# Side-chain changes in a minibinder against a YwqK family antitoxin

The target was the toxin-antitoxin system YwqK family antitoxin from unclassified Nitrosomonadales.

Target sequence: MSKQSLFFLLLLHSYLVNAENSNPDFHKETFENGNPKYEISYKNELKHGKEIFWYESGNKKMESHFINGKENGSWKQWYENGQLKLEVLYKNGKENGSWKQWYENGQMKSEVNFINGIKEGIEIVWNKNGTVRSKDEYINGKVIK

Starting binder, 63 residues: MSDEEDRDRDERLTSDEQMELFRAFMKAFRKIQDAFAKGKVSIKEAIEAFLDFIEEMDELFDE

Folding the sequences together gives this model.
Amino acid sequence: MSKQSLFFLLLLHSYLVNAENSNPDFHKETFENGNPKYEISYKNELKHGKEIFWYESGNKKMESHFINGKENGSWKQWYENGQLKLEVLYKNGKENGSWKQWYENGQMKSEVNFINGIKEGIEIVWNKNGTVRSKDEYINGKVIK
Amino acid sequence: MSDEEDRDRDERLTSDEQMELFRAFMKAFRKIQDAFAKGKVSIKEAIEAFLDFIEEMDELFDE
Repeated sequence: MSKQSLFFLLLLHSYLVNAENSNPDFHKETFENGNPKYEISYKNELKHGKEIFWYESGNKKMESHFINGKENGSWKQWYENGQLKLEVLYKNGKENGSWKQWYENGQMKSEVNFINGIKEGIEIVWNKNGTVRSKDEYINGKVIK
Repeated sequence: MSDEEDRDRDERLTSDEQMELFRAFMKAFRKIQDAFAKGKVSIKEAIEAFLDFIEEMDELFDE
């Protein structure tokens, strides 16, 4: 707990030292090894454009897209090995489109569709070996069976 | 049959539980962003919170 707080403060200090962009609508920091840590685009104190976080190894960790402070487009998370871990599609700050998860071996873990933040359609969950673990159908966010 | 009782002791989150936790983290992100936009927290405080939540979320989705 206290070591995590100290580590967090040291990372913030590195951000302040390495900030060279004078544009107030764009925030970035590097790890001590010089690799990018995050880049966040703002417009009028609202997130606007891309938000990207990286692993210290240099691979992407998370990427999201905003229009005027609301998620719009994909929200992606990766395993450190570069495989996708999670993909959520957003429109105007609500899940709209597919929600997909993967295991680290690249096998699909789960998939379900959303319409305006509400599950709609078939949700499938797989085991790591690719066999189906469960299927459920949702209509207006309610499981049918 | 030997493992049935141990199978019920779930040490890992289900996909639905992970989804609910992800949505809770996203609500927290939005609250921090809203507080920053209203001048209630600094950009430094907002970024610190984002970094902390991303680390927490990454740990929760580990398999």

All structures and binding outcomes here were predictions drawn from modeled interfaces, and none was measured.

## Arg30 to Glu, Ile47 to Leu, Phe61 to Tyr

In the starting binder, the first parent, Arg30 formed a salt bridge with target Glu71 and a hydrogen bond to the target's Gly93 backbone. Ile47 lay against target Tyr38 and Ile40, and Phe61 against target Lys85. The candidate was predicted to bind far worse and was dropped. It could not be placed reliably on the target. Repulsion between Glu30 and target Glu71 was a plausible cause, though the changes were not separated.

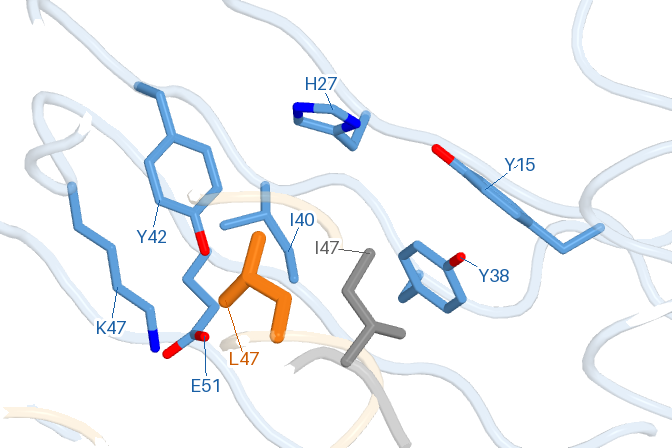
Ile47 to Leu, overlaid on the parent's pose, with the old side chain gray, the new one orange, and target residues including Tyr38 and Ile40 blue. Only one of the repeated predictions is pictured each time, with dashes for its possible hydrogen bonds; the description keeps to bonds found in a majority of the models.

## Ser15 to Leu

Ser15, on helix 2, only grazed target Gln101, Lys109, Ser110 and Val125. With leucine, the binder was predicted to bind more tightly, and it became the parent. Leu15 settled against target Ser110, suggesting that a larger nonpolar side chain covered strand surface that serine could scarcely reach.

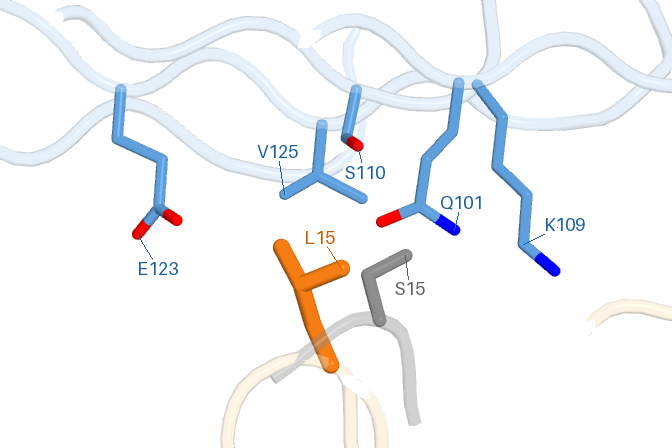
Ser15 to Leu beside target Ser110, Glu123 and Val125.

## Met19 to Ile, Phe36 to Tyr

On helix 2, Met19 touched target Trp99 and Lys119, and Phe36 touched target Tyr42 and Glu45. This candidate was predicted to bind better, and both changes were kept. Ile19 contacted target Trp99 and Phe114, Tyr36 retained the old partners, and Leu15 gained target Trp99 and Glu123. A branched side chain may have fitted the aromatic patch better, but neither change was tested alone.

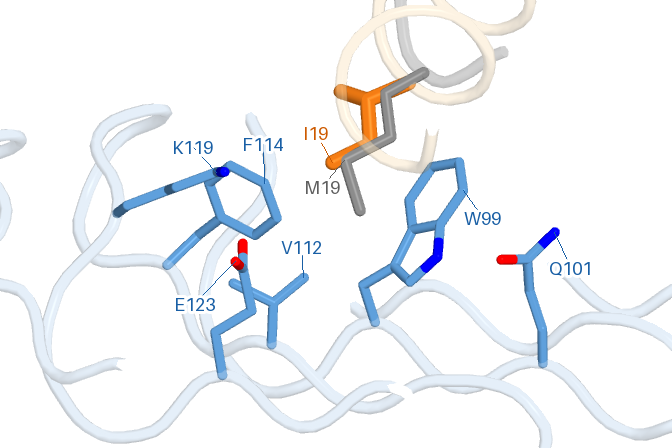
Met19 to Ile near target Trp99, Phe114 and Lys119.

## Ile43 to Asn, Ile47 to Asn, Glu55 to Met

Along helix 3, Ile43 rested on target His27 and Tyr42, Ile47 rested on target Tyr38 and Ile40, and Glu55 paired with target Lys61. Predicted to bind more weakly, the candidate was set aside. Asn43 and Asn47 hydrogen-bonded to target His27 and Tyr42, respectively, while Met55 lost the salt bridge. The new bonds may not have repaid the cost of stripping water from two amides.

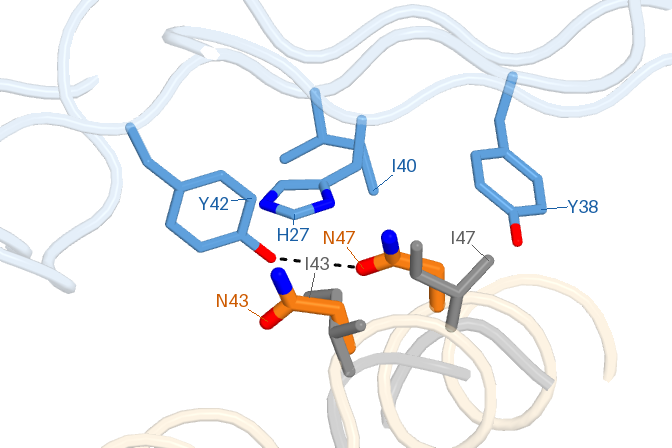
Ile43 to Asn and Ile47 to Asn with target His27, Tyr38, Ile40 and Tyr42.

## Phe29 to Met, Ile54 to Leu, Phe61 to Leu

Phe29 had no consistent target partner, Ile54 contacted target Phe53, Lys61 and Met62, and Phe61 brushed target Gln77 and Lys85. The combination was predicted to bind better and became the parent. Leu54 kept only target Lys61, and neither Met29 nor Leu61 held a contact, so the changed residues did not explain the gain directly. It may have arisen elsewhere: Phe25 now met target Trp75, Met26 met target Tyr90, and Tyr36 hydrogen-bonded to target His27.

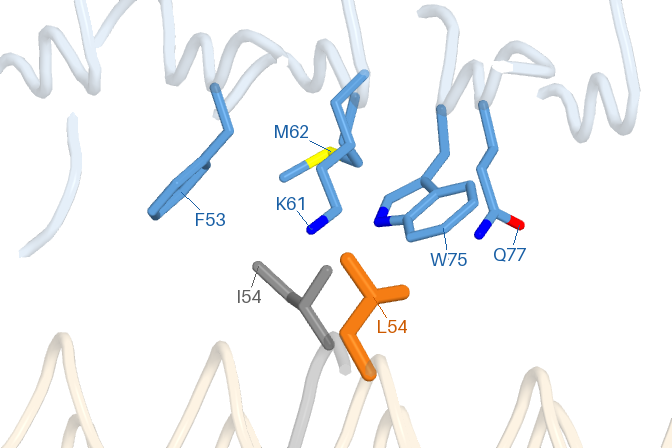
Ile54 to Leu near target Phe53, Lys61 and Met62.

## Arg23 to Glu, Ile43 to Val, Asp62 to Gly

Arg23 made a salt bridge with target Glu95 and a hydrogen bond to the target's Gly117 backbone. Ile43 touched target His27 and Tyr42, and Asp62 paired with target Lys85. The result was predicted to bind far more weakly, so the parent stayed. No dependable arrangement of the complex emerged. Losing both salt bridges and placing an acid near target Glu95 probably contributed.

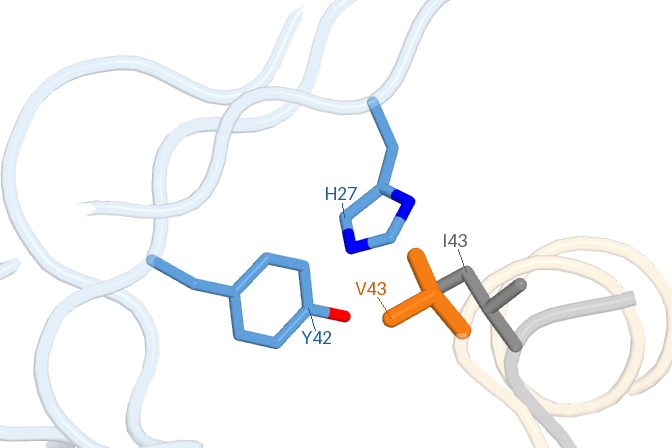
Ile43 to Val, overlaid on the parent's pose, with target His27 and Tyr42.

## Glu55 to Asn

In this parent, Glu55 no longer held a target contact. The candidate was predicted to bind about as well and was not kept. Asn55 hydrogen-bonded to target Lys61 and the binder shifted, with no evident net benefit.

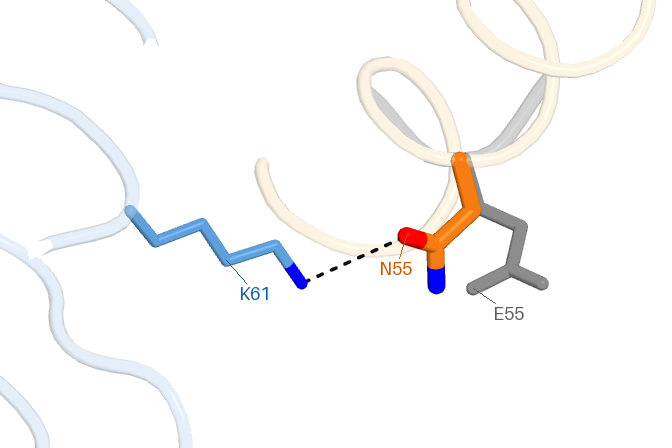
Glu55 to Asn beside target Lys61.

## Glu11 to Phe, Arg30 to Phe

Glu11 sat in a loop without a regular target partner, whereas Arg30 engaged target Glu71 and Gly93. This pair was predicted to bind much worse and was discarded. Its placement was too uncertain to assign contacts. Phenylalanine could supply neither the charge nor the hydrogen bond of Arg30, whose loss was again the leading suspect.

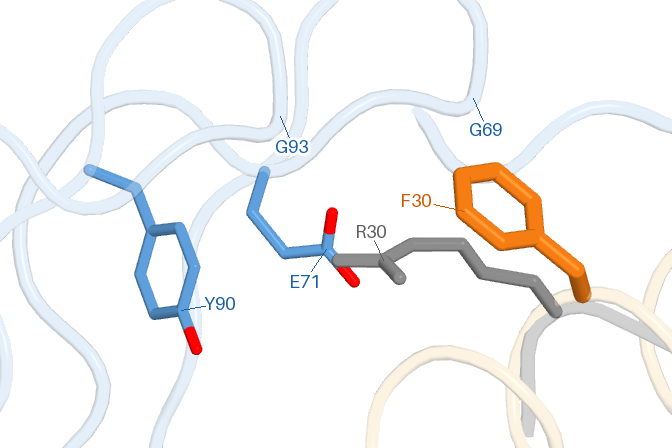
Arg30 to Phe, overlaid on the parent's pose, near target Glu71, Tyr90 and Gly93.

## Met57 to Ile

Met57, on helix 3, lightly touched target Trp75 and Gln77. Predicted binding was essentially unchanged, and the parent stood. Ile57 only skimmed target Gln77, consistent with a peripheral position.

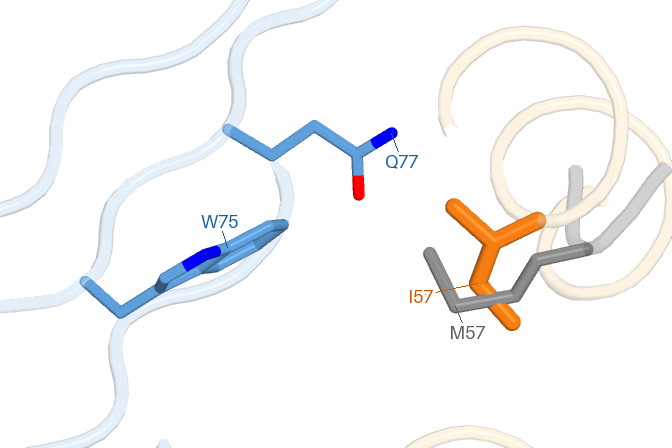
Met57 to Ile with target Trp75 and Gln77.

## Phe50 to Asp

Phe50, on helix 3, lay against target Phe53 and Met62. The aspartate version was predicted to bind about as tightly and was not adopted. Asp50 still touched target Phe53 and formed a salt bridge with target Lys47, but sat near target Glu51. The new attraction may have offset that repulsion and the loss of the ring.

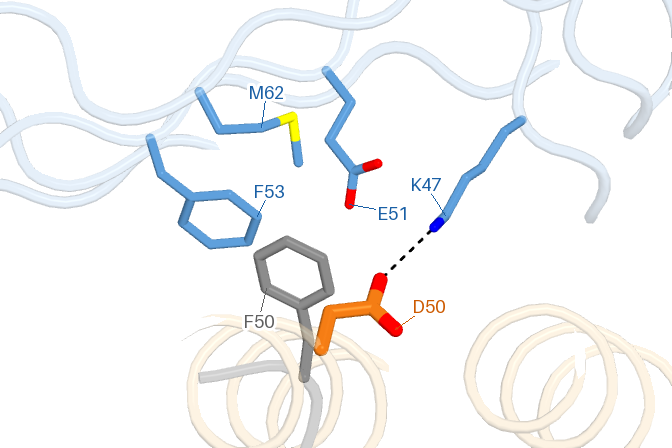
Phe50 to Asp among target Lys47, Glu51, Phe53 and Met62.

## Phe22 to Lys, Met26 to Val, Met57 to Ile

Phe22 nestled among target Trp75, Leu86, Val88, Tyr90 and Trp99. Met26 contacted target Glu71, Trp75 and Tyr90, and Met57 grazed target Trp75 and Gln77. The candidate was predicted to bind worse and was dropped. In a shifted pose, Lys22 hydrogen-bonded to target Tyr90 but lost target Val88, and Val26 hardly reached the old partners. Since Ile57 alone had been neutral, a charge in the hydrophobic pocket, the shorter residue 26, or both were the likely causes.

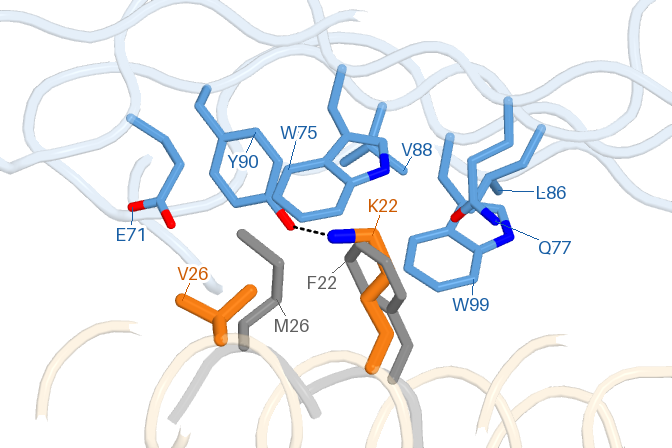
Phe22 to Lys and Met26 to Val with target Trp75, Leu86, Val88, Tyr90 and Trp99.

## Phe25 to Trp, Met29 to Lys, Ala37 to Pro

On helix 2, Phe25 touched target Trp75, Met29 had no lasting target contact, and Ala37 touched target Glu45. The parent was retained, as this candidate was predicted to bind far more weakly. Trp25 and Pro37 kept those partners, while Lys29 paired with target Glu51 close to the like-charged target Lys47. The binder shifted, and Met26 lost target Tyr90. Proline may have distorted the helix, although its effect was not isolated.

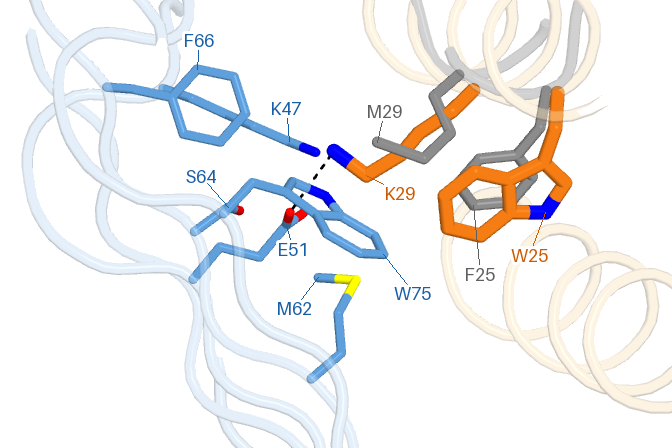
Met29 to Lys and Phe25 to Trp near target Lys47, Glu51 and Trp75.

## Glu63 to Asn

Glu63, the binder's terminal residue, made no persistent contact with the target. The change left predicted binding about level and was not carried forward. Asn63 was equally unengaged, which probably explained the indifference.

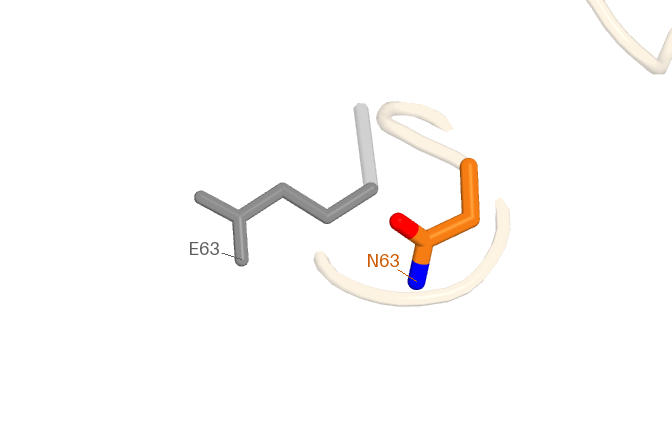
Glu63 to Asn, with no target residue near enough to draw.

## Ala37 to Lys

Ala37 rested against Glu45 in a target loop. With lysine there, the binder was predicted to bind much as before, and the parent remained. Lys37 leaned on target Leu46 instead, apparently trading one contact for another without forming a salt bridge.

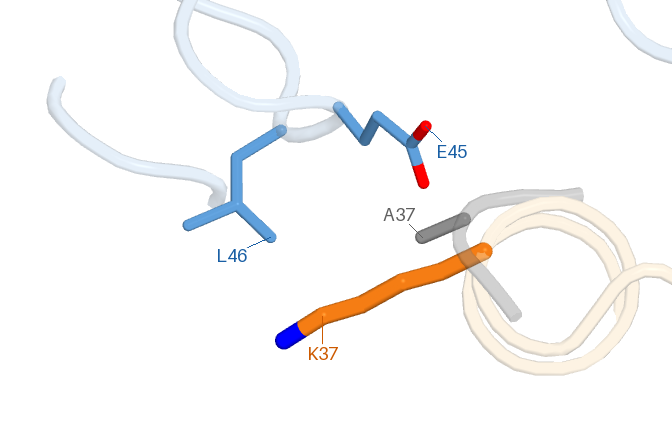
Ala37 to Lys, with the parent overlaid on the new pose, beside target Glu45 and Leu46.

## Ile19 to Asp, Met26 to Leu

Ile19 sat against target Trp99 and Phe114, and Met26 against target Glu71, Trp75 and Tyr90. Predicted to bind far worse, this candidate went no further. It had no trustworthy pose. Burying a carboxylate against aromatic rings seemed the likeliest penalty, though Leu26 could also have contributed.

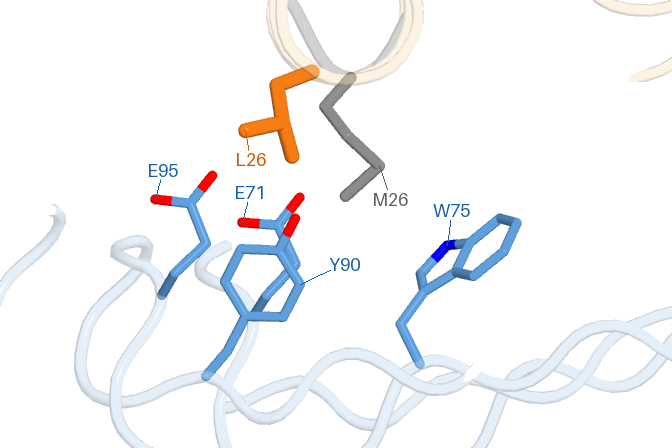
Met26 to Leu, overlaid on the parent's pose, near target Glu71, Trp75 and Tyr90.

## Arg23 to Ser, Gln33 to Asn

Arg23 engaged target Glu95 and Gly117, while Gln33 lay against target Lys47. The candidate was predicted to bind much more weakly and was rejected. Its position on the target was unresolved. As serine is uncharged, simply losing the interactions of Arg23 may have been costly, although Asn33 was not tested separately.

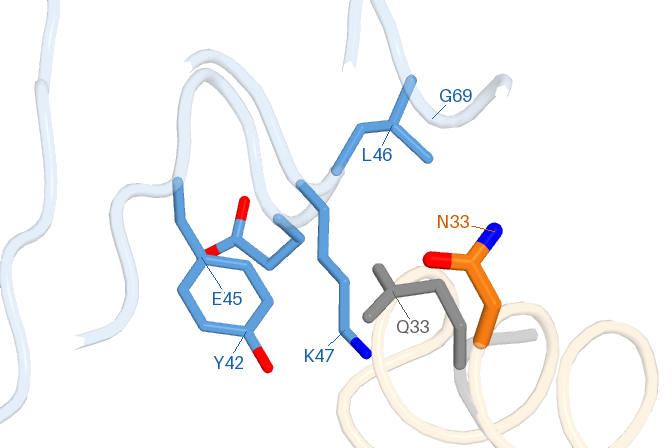
Gln33 to Asn, overlaid on the parent's pose, near target Glu45, Leu46 and Lys47.

## Ala37 to Leu, Phe50 to Asn, Leu51 to Arg

Ala37 touched target Glu45, Phe50 touched target Phe53 and Met62, and Leu51 also met target Phe53. This set was predicted to bind about equally well and was not kept. Leu37 added target Leu46, Asn50 made only glancing contacts, and Arg51 lay against target Phe53 and the like-charged target Lys37. Gains, including a salt bridge from binder Glu48 to that lysine, may have balanced the lost packing.

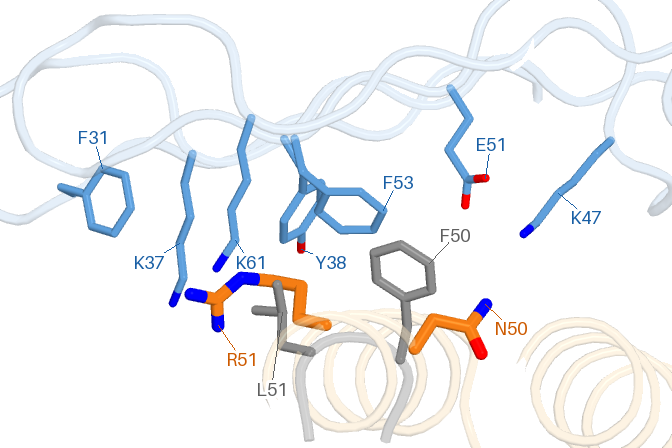
Leu51 to Arg and Phe50 to Asn near target Lys37, Lys47, Glu51 and Phe53.

## The best design

The last parent was the best design, predicted to bind far better than the start. It carried Ser15 to Leu, Met19 to Ile, Phe29 to Met, Phe36 to Tyr, Ile54 to Leu and Phe61 to Leu.

Final sequence: MSDEEDRDRDERLTLDEQIELFRAFMKAMRKIQDAYAKGKVSIKEAIEAFLDFLEEMDELLDE

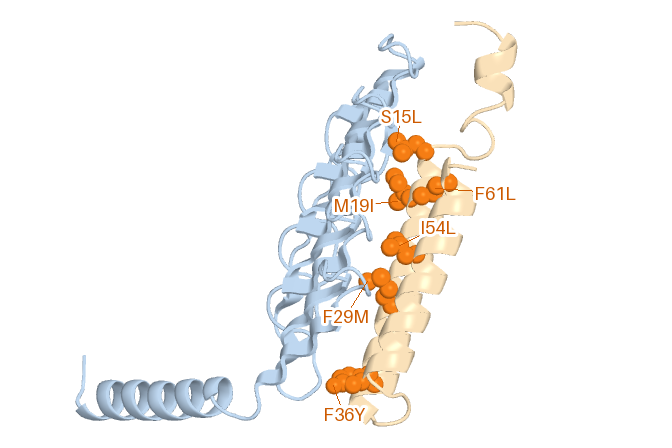
The final complex, with the target pale blue, the binder pale orange, and side chains that differ from the start as orange spheres.

## What the predictions favored

On helix 2, the predictions favored a nonpolar stripe: Leu15 over target Ser110 and Val125, Ile19 against target Trp99 and Phe114, and Phe22 and Met26 around target Trp75 and Tyr90. Beside it, Arg23 and Arg30 each paired with a target glutamate and bonded to a target loop backbone. Every candidate lacking either arginine was predicted to bind far worse, although each also carried other changes.

On helix 3, the predictions favored nonpolar side chains at 43 and 47, facing target His27, Tyr38, Ile40 and Tyr42. Asp58 and Asp62 complemented target Lys85, though neither was tested alone. Binder positions 37, 50, 55, 57 and 63 each tolerated a single change without gain.

The features to avoid, all inferred from combined changes, were charges at binder positions 19 or 22, a shorter side chain at 26, loss of either arginine, amides at 43 and 47, and proline in helix 2. A new hydrogen bond or salt bridge did not by itself ensure tighter predicted binding.